An arginine at the start of a helix, just past a short glycine-serine turn, was the most distinctive residue of this site on an MbcA/ParS/Xre family antitoxin from Pseudomonadaceae. The binder was an antibody Fv. All structures and all gains or losses in binding described here were computed, and none was checked by experiment.

Target sequence: MPESGVAEHLEQVEALAIEVFGSRATALAWLASPNFALDGRTPHSLCTTILGALQVRRLLRSIEYGGVL

Starting design: VH: QVQLVQSGAEVKKPGASVKVSCKASGYIFTKSSIHWVRQAPGQGLEYMGWIDRNLPLLNYAQKFQGRVTMTRDTSISTVYMEVRRLRSDDTAVYYCATEKYILDVWGQGTLVTVSS VL: DIVMTQSPSSLSASVGDRVTITCRASQNISKYLHWYQHEPGKAPKLLIYAADKLQGGVTSRFSGSGSGTDFTLTISTLQPEDFATYYCLQDYTTSFTFGGGTKVDIK

Modelled complex:
């Protein structure tokens, strides 16, 4: 079972992804896709822990400012 | 303001392919995806899939897997949707629409007629 | 894919009538349900988004309600320009789906 704080962090990750990509379809697809910056893990898979969710948020902020997609 | 302009009507024979274009004019939204929807005569709206304008992400509705290909040319702000192995029941008006959080801006539609 | 079931498939009504259209999702889609108006020869027009939020520029005769699996579109006082086909759309997943549509005809 995920921690209770994980659900709130996942919601924050999803909201940020939508803001960054401007498209719910793109955001959800990105969250479900293996990502090189996450060692081939999916962003969604990391959101089973609070620390993983924070790592995904950092990646999204990096993309927002011209980082790795 | 974004506007979507689609290529003109086409008449095709069964077994052929059709490629419909959808060009964004006015301001270009780098954070949007392009969705395709069709309506056959006397039928409801049928969702076909989407492609992101910038990222290598897309999805095809299950019915169209294997027959539909979506591509883009970002240099001319254009997305393409190709349907292969056309059948008479592919006769429809094909719409593109941009998602900026919700599907809001629609192209004018492209009639594709498939007849012998 | 999430199946969206609309009812009725068609209805006849008079100007001034209150019209109610329903949409049921095959799974919980929260409030990721949107309503469109479609007239032949025109592109679809967004009326209601996120189940109950009125799109800018759309008359307040239109309202939406529901969440989860059951959703309703209401036209409080039907006008001549409201005779069209109405569709619900879910965007809960990356594979969007429309309901089958409800045609509103003049009685």

H: and L: mark the binder's heavy and light chains, and residues without a prefix belong to the target. Numbering is sequential along each chain, not an antibody scheme.

At the start, the light chain met that arginine, R24, while CDR-H3 lay against the G22–S23 turn and CDR-H2 covered the helix from A25 to W30. Each variant was built on the best design so far, called the reference, and compared with it.

## Variant 1: L:Y32->F

The substitution L:Y32->F in CDR-L1 gave a predicted loss. Tyrosine had both packed against R24 and hydrogen-bonded to it. Phenylalanine kept the packing but had no hydroxyl for the bond, which probably explained the cost in this setting.

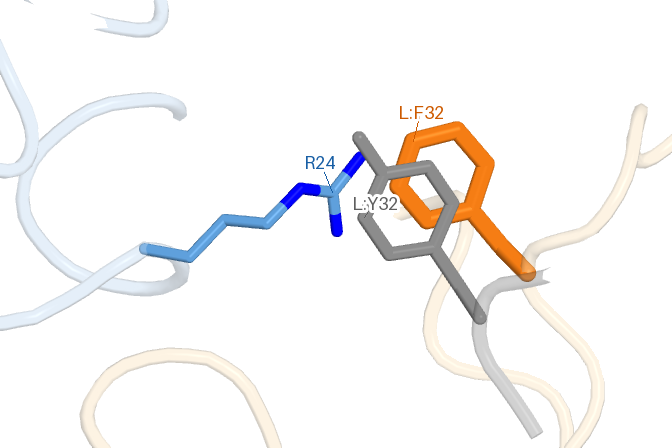
L:Y32->F beside R24, with the old side chain in gray, the new one in orange and the target in blue. These views use one predicted model apiece and draw its polar contacts as dashes; the description keeps to bonds found in a majority of the models.

## Variant 2: L:D91->E + L:T93->A

With L:D91->E + L:T93->A in CDR-L3, the modelled interaction got weaker. The backbone of L:91 lost its hydrogen bond to R24, and L:93 lost its faint contact with L28. H:E99 and L:T94 also gave up some contacts. The longer glutamate may have displaced the loop, but neither substitution was tested alone.

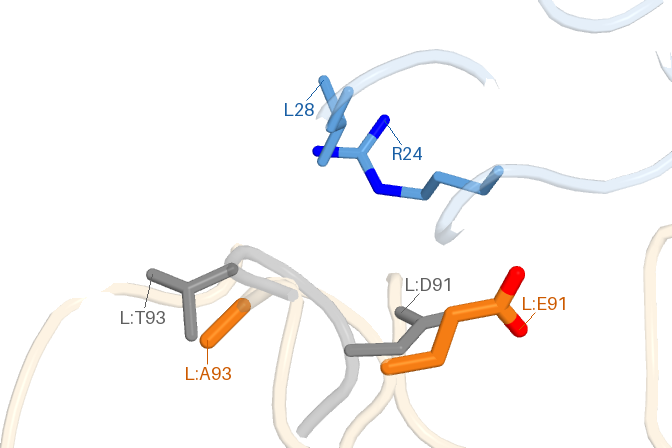
L:D91->E + L:T93->A, shown with R24 and L28.

## Variant 3: H:W50->Q

H:W50->Q in CDR-H2 was far inferior by the score. Tryptophan had lain across A25, T26 and A29, and without it no binding arrangement could be modelled reliably. Small side chains leave a helix face open to a broad ring, and a flexible, polar glutamine presumably could not cover the same surface.

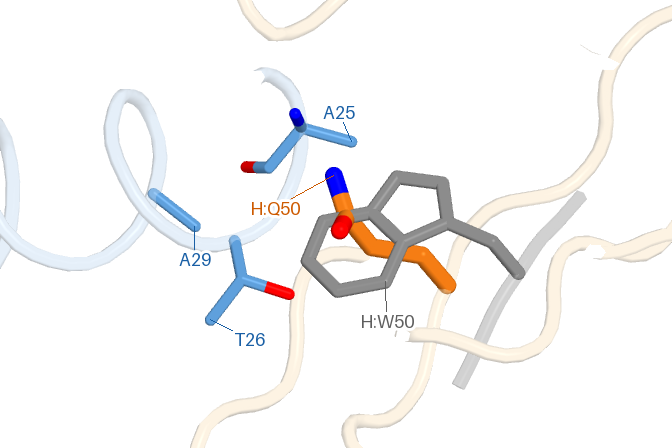
H:W50->Q, shown with A25, T26 and A29.

## Variant 4: H:K100->R

Predicted binding was essentially unchanged by H:K100->R in CDR-H3. Both long, positive side chains only grazed G22, so the exchange added nothing to the interface. The reference kept its lysine.

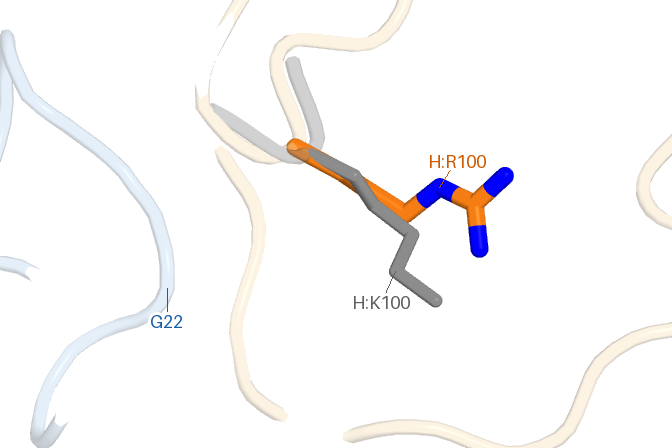
H:K100->R near G22.

## Variant 5: H:H35->I

The substitution H:H35->I in CDR-H1 was expected to hurt. Histidine had only brushed A25, and isoleucine made no lasting contact. H:S33 gained a hydrogen bond to T26, but H:E99 stopped packing on R24 and H:Y101 let go of G22. This suggested that the histidine helped position CDR-H3, despite doing little at the interface itself.

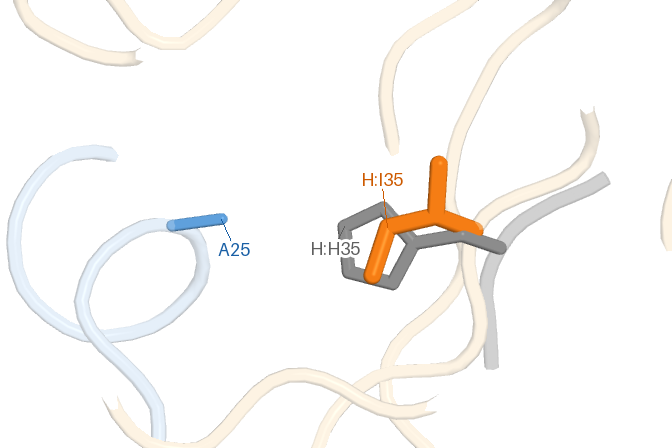
H:H35->I near A25.

## Variant 6: L:D91->N

L:D91->N in CDR-L3 brought a predicted gain and became the reference. The backbone hydrogen bond to R24 survived, while H:Y101 lost its packing and backbone bond with G22. These contacts did not explain the improvement. Asparagine has nearly the shape of aspartate without its charge, and the aspartate had formed no salt bridge with R24, so a neutral group may have been easier to bury.

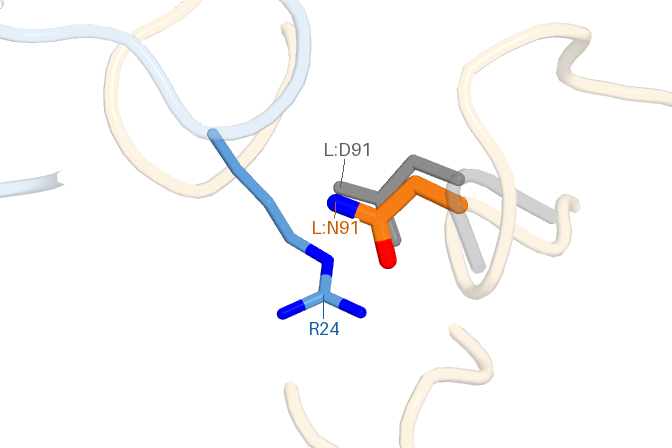
L:D91->N beside R24.

## Variant 7: H:S33->Q + H:Y101->L

A large predicted loss followed H:S33->Q + H:Y101->L. In CDR-H1, glutamine kept the hydrogen bond to S23, packed against it and added a bond to T26. In CDR-H3, H:Y101 had by now been packing on I18 and hydrogen-bonding to E19, and leucine did neither. H:D52 and H:E99 lost contacts too. Crowding by glutamine, removal of the tyrosine or both could have been responsible.

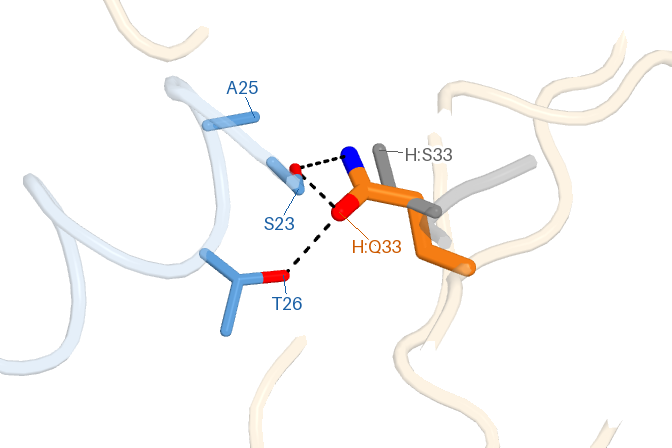
H:S33->Q, shown with S23, A25 and T26.

## Variant 8: H:I28->T + H:L57->F

The modelled interaction got stronger with H:I28->T + H:L57->F, and both were carried forward. Neither residue at H:28 in CDR-H1 held a contact with the target. In CDR-H2, phenylalanine kept leucine's packing on A29 and W30 and extended it to T26. Fuller coverage of the helix was a plausible cause, although the pairing left the credit unassigned.

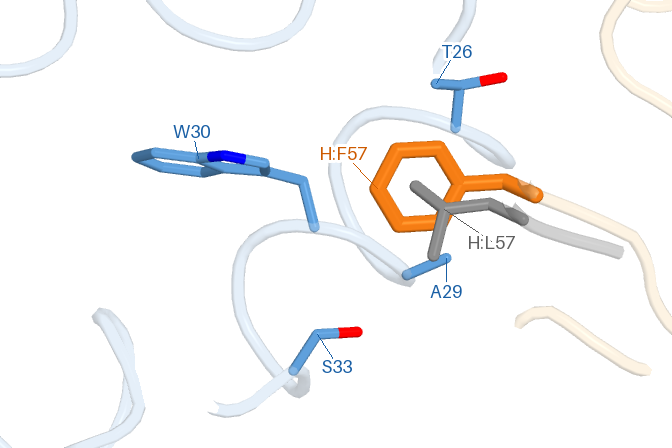
H:L57->F, shown with the target's T26, A29, W30 and S33.

## Variant 9: H:S32->T

H:S32->T in CDR-H1 left the score about level. Serine and threonine both sat at the fringe of F21, G22 and S23. The extra methyl group was apparently tolerated without finding anything to pack against, and it was not kept.

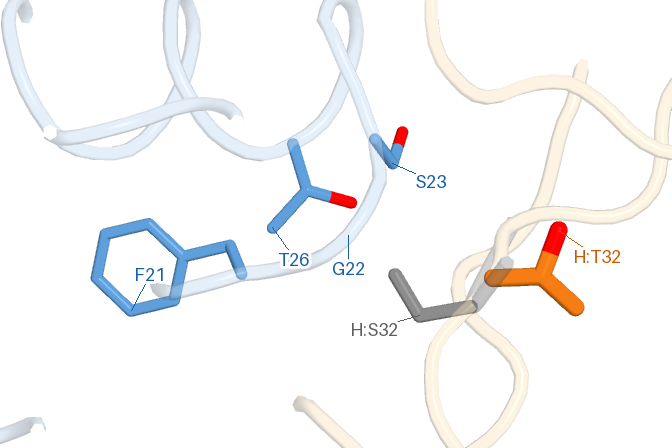
H:S32->T, shown with F21, G22, S23 and T26.

## Variant 10: H:K100->L + H:Y101->W

The CDR-H3 pair H:K100->L + H:Y101->W was inferior by the score. In the current reference, H:K100 had a larger role than before: it packed on I18 and G22, formed a salt bridge with E19 and shared a backbone hydrogen bond with R24. Leucine merely skimmed G22, and tryptophan lost the tyrosine's contacts with I18 and E19. The acidic E19 thus lost both its partners, a likely cost of making this loop more hydrophobic.

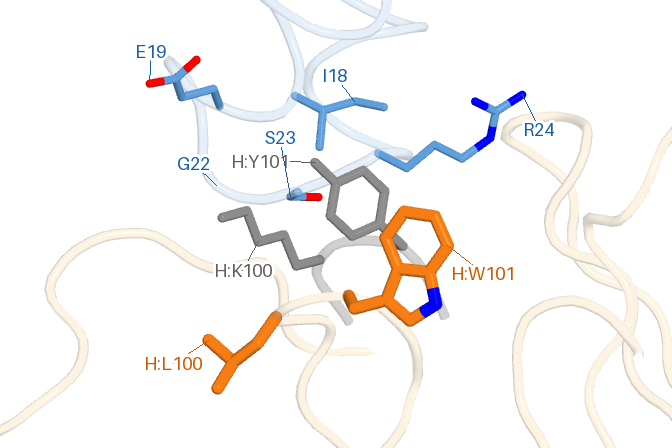
H:K100->L + H:Y101->W, shown with I18, E19, G22, S23 and R24.

## Variant 11: H:F57->Y + L:Y92->I

Neither a gain nor a loss was predicted for H:F57->Y + L:Y92->I, so the reference stood. Tyrosine covered T26, A29 and W30 as phenylalanine had. In CDR-L3, L:92 bonded to R24 through its backbone, which isoleucine could offer equally well.

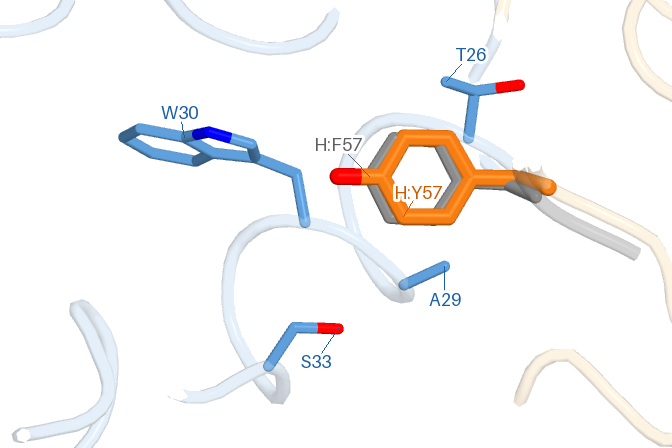
H:F57->Y, shown with the target's T26, A29, W30 and S33.

## Variant 12: H:K31->Y + H:E99->S

H:K31->Y + H:E99->S weakened the modelled interaction. H:31 in CDR-H1 only grazed G22 with either residue. H:E99 in CDR-H3 had packed on S23 and R24 and hydrogen-bonded to S23 and the backbone of R24 and A25, whereas serine scarcely reached the turn. Glutamate suits such a site because backbone NH groups are exposed where a helix begins. Its shortening was the likelier cause, though it was not isolated.

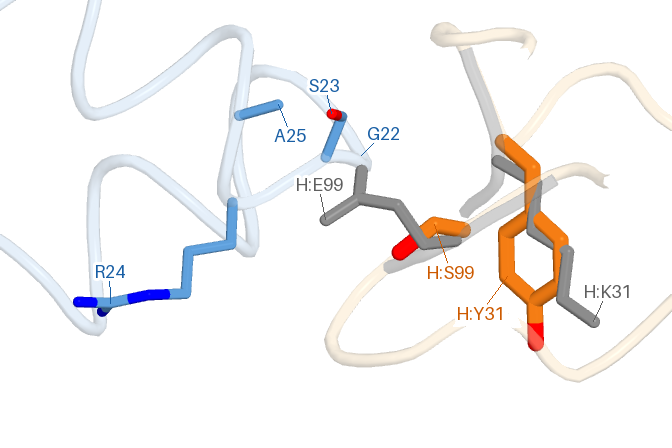
H:K31->Y + H:E99->S, shown with G22, S23, R24 and A25.

## Variant 13: L:Y32->I

The prediction hardly moved with L:Y32->I, which was not adopted. Isoleucine gave up most of the packing on R24. Unlike in variant 1, the reference tyrosine had no hydrogen bond to lose, which may explain why replacing it now mattered less.

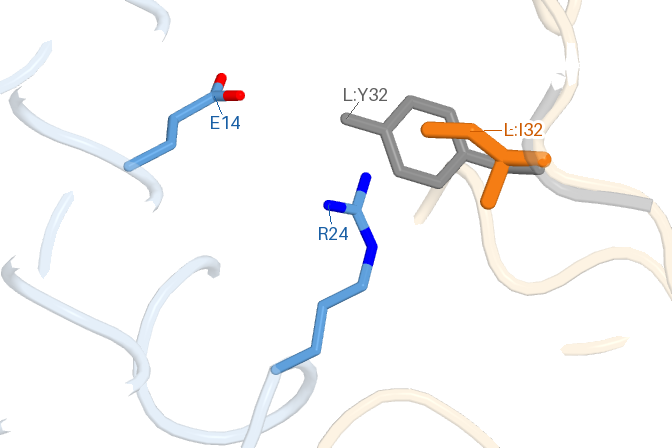
L:Y32->I, shown with E14 and R24.

## Variant 14: L:Y32->R

L:Y32->R also scored about the same as the reference and was set aside. Arginine preserved the packing on R24 but brought like charges close together. Arginines can stack despite their charge, so packing may have offset the repulsion.

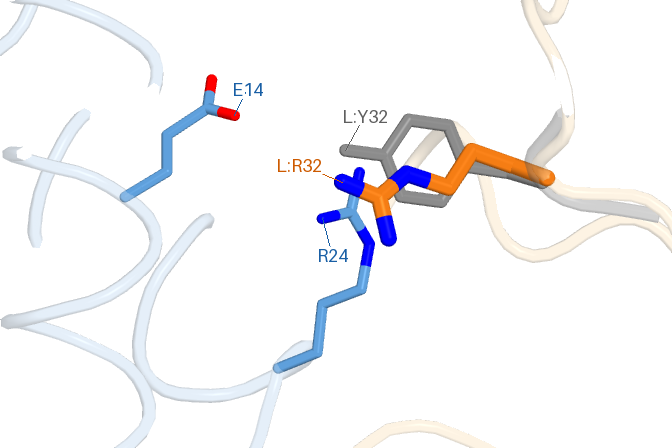
L:Y32->R, shown with E14 and R24.

## Variant 15: L:T93->V + L:F96->V

No clear change in binding was predicted for L:T93->V + L:F96->V in CDR-L3, and neither was retained. L:93 stayed at the edge of L28, while the smaller residue at L:96 no longer reached A25. That ring's contact therefore seemed dispensable, perhaps because H:W50 and L:T94 also covered A25.

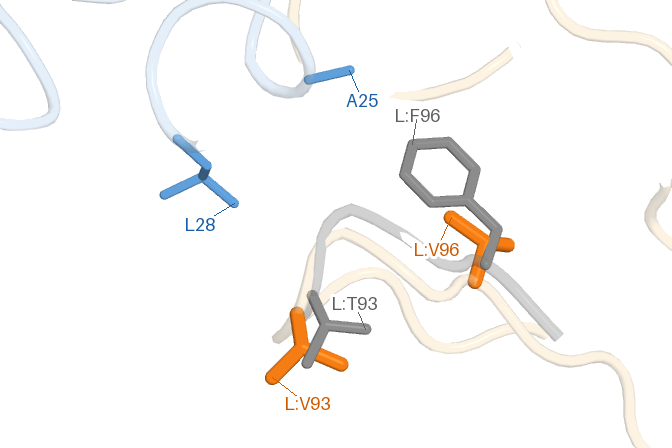
L:T93->V + L:F96->V, shown with A25 and L28.

## Variant 16: H:F57->H + H:K100->S

The combination H:F57->H + H:K100->S was expected to hurt. The smaller, more polar histidine packed only on A29, releasing T26 and W30. Serine lost the lysine's salt bridge, packing and backbone bond, and neighbouring H:Y101 came away from I18 and E19. Separate patches suffered at once, so their shares of the loss were unknown.

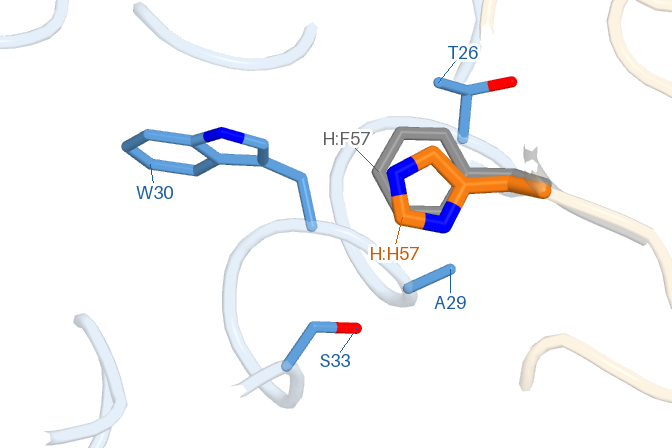
H:F57->H, shown with the target's T26, A29, W30 and S33.

## Variant 17: H:F29->V + H:E99->Q

With H:F29->V + H:E99->Q, predicted binding held roughly steady, and the reference was kept. H:29 in CDR-H1 had no stable target contact before or after. Glutamine lost the glutamate's hydrogen bonds and lay only loosely along G22 to A25, while H:K100, L:Y92 and L:F96 each shed a contact. The contacts did not account for the even result. Beside variant 12, it hinted that length at H:99 might matter more than charge.

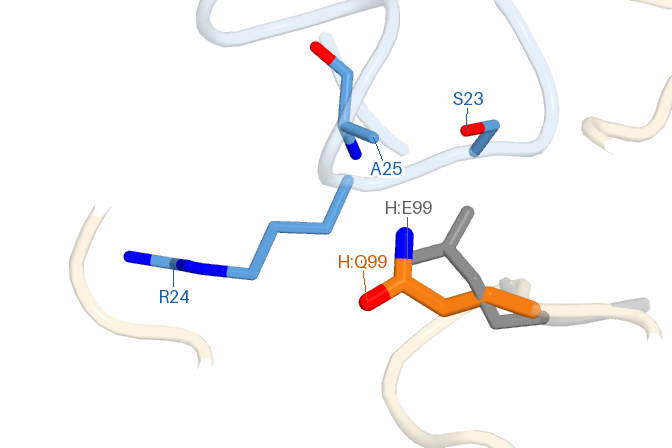
H:E99->Q, shown with S23, R24 and A25.

## Variant 18: H:I102->A + L:Y92->S

H:I102->A + L:Y92->S was superior by the score, and both substitutions were kept. H:102 in CDR-H3 made no sustained target contact with either side chain, and serine at L:92 preserved the backbone bond to R24. Smaller side chains may have let the loops settle more easily, but the contacts at these positions revealed no cause.

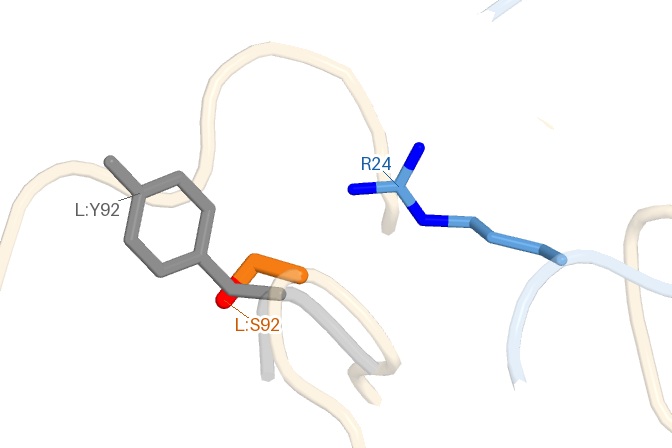
L:Y92->S beside R24.

## What this target wants from a binder

Variant 18 was the best design overall, far superior to the start by the score and with a confidently modelled interface. It carried H:I28->T + H:L57->F + H:I102->A + L:D91->N + L:Y92->S.

Final design: VH: QVQLVQSGAEVKKPGASVKVSCKASGYTFTKSSIHWVRQAPGQGLEYMGWIDRNLPFLNYAQKFQGRVTMTRDTSISTVYMEVRRLRSDDTAVYYCATEKYALDVWGQGTLVTVSS VL: DIVMTQSPSSLSASVGDRVTITCRASQNISKYLHWYQHEPGKAPKLLIYAADKLQGGVTSRFSGSGSGTDFTLTISTLQPEDFATYYCLQNSTTSFTFGGGTKVDIK

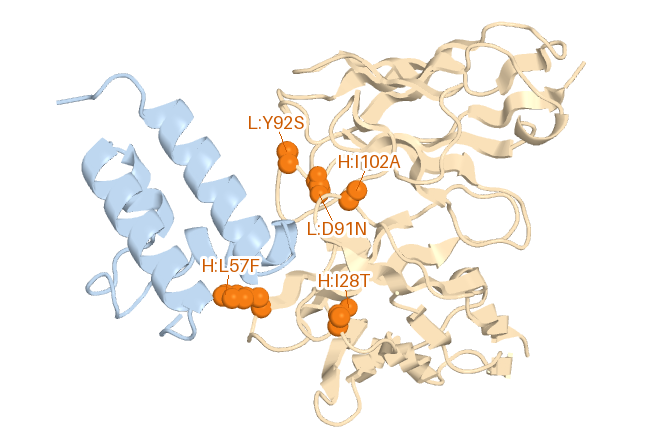
The final complex, with the target in pale blue, the binder in pale orange and the side chains that differ from the start as orange spheres.

The predictions favored broad aromatic cover for the helix from A25 to W30, with tryptophan at H:50 and phenylalanine or tyrosine at H:57. Beside these, H:D52 bonded to T26 and H:L55 packed on F21 and L69, though neither was varied.

At the turn, they favored a small H:S33 and a long polar residue at H:99, where glutamate made the fullest contacts. I18 and E19 were best served by H:K100 and H:Y101, which combined packing with a positive charge and a hydroxyl.

R24 was held largely through the binder's backbone, with neutral asparagine preferred at L:91 and a small serine sufficient at L:92. L:Y32 hydrogen-bonded to R24 in the final design, but its importance depended on the surrounding residues.

The clearest things to avoid were glutamine at H:50, isoleucine at H:35 and, at least in the starting context, phenylalanine at L:32. On the less certain evidence of paired substitutions, the predictions also disfavored lengthening H:33 or L:91, shortening H:99, placing histidine at H:57 and removing the partners of E19.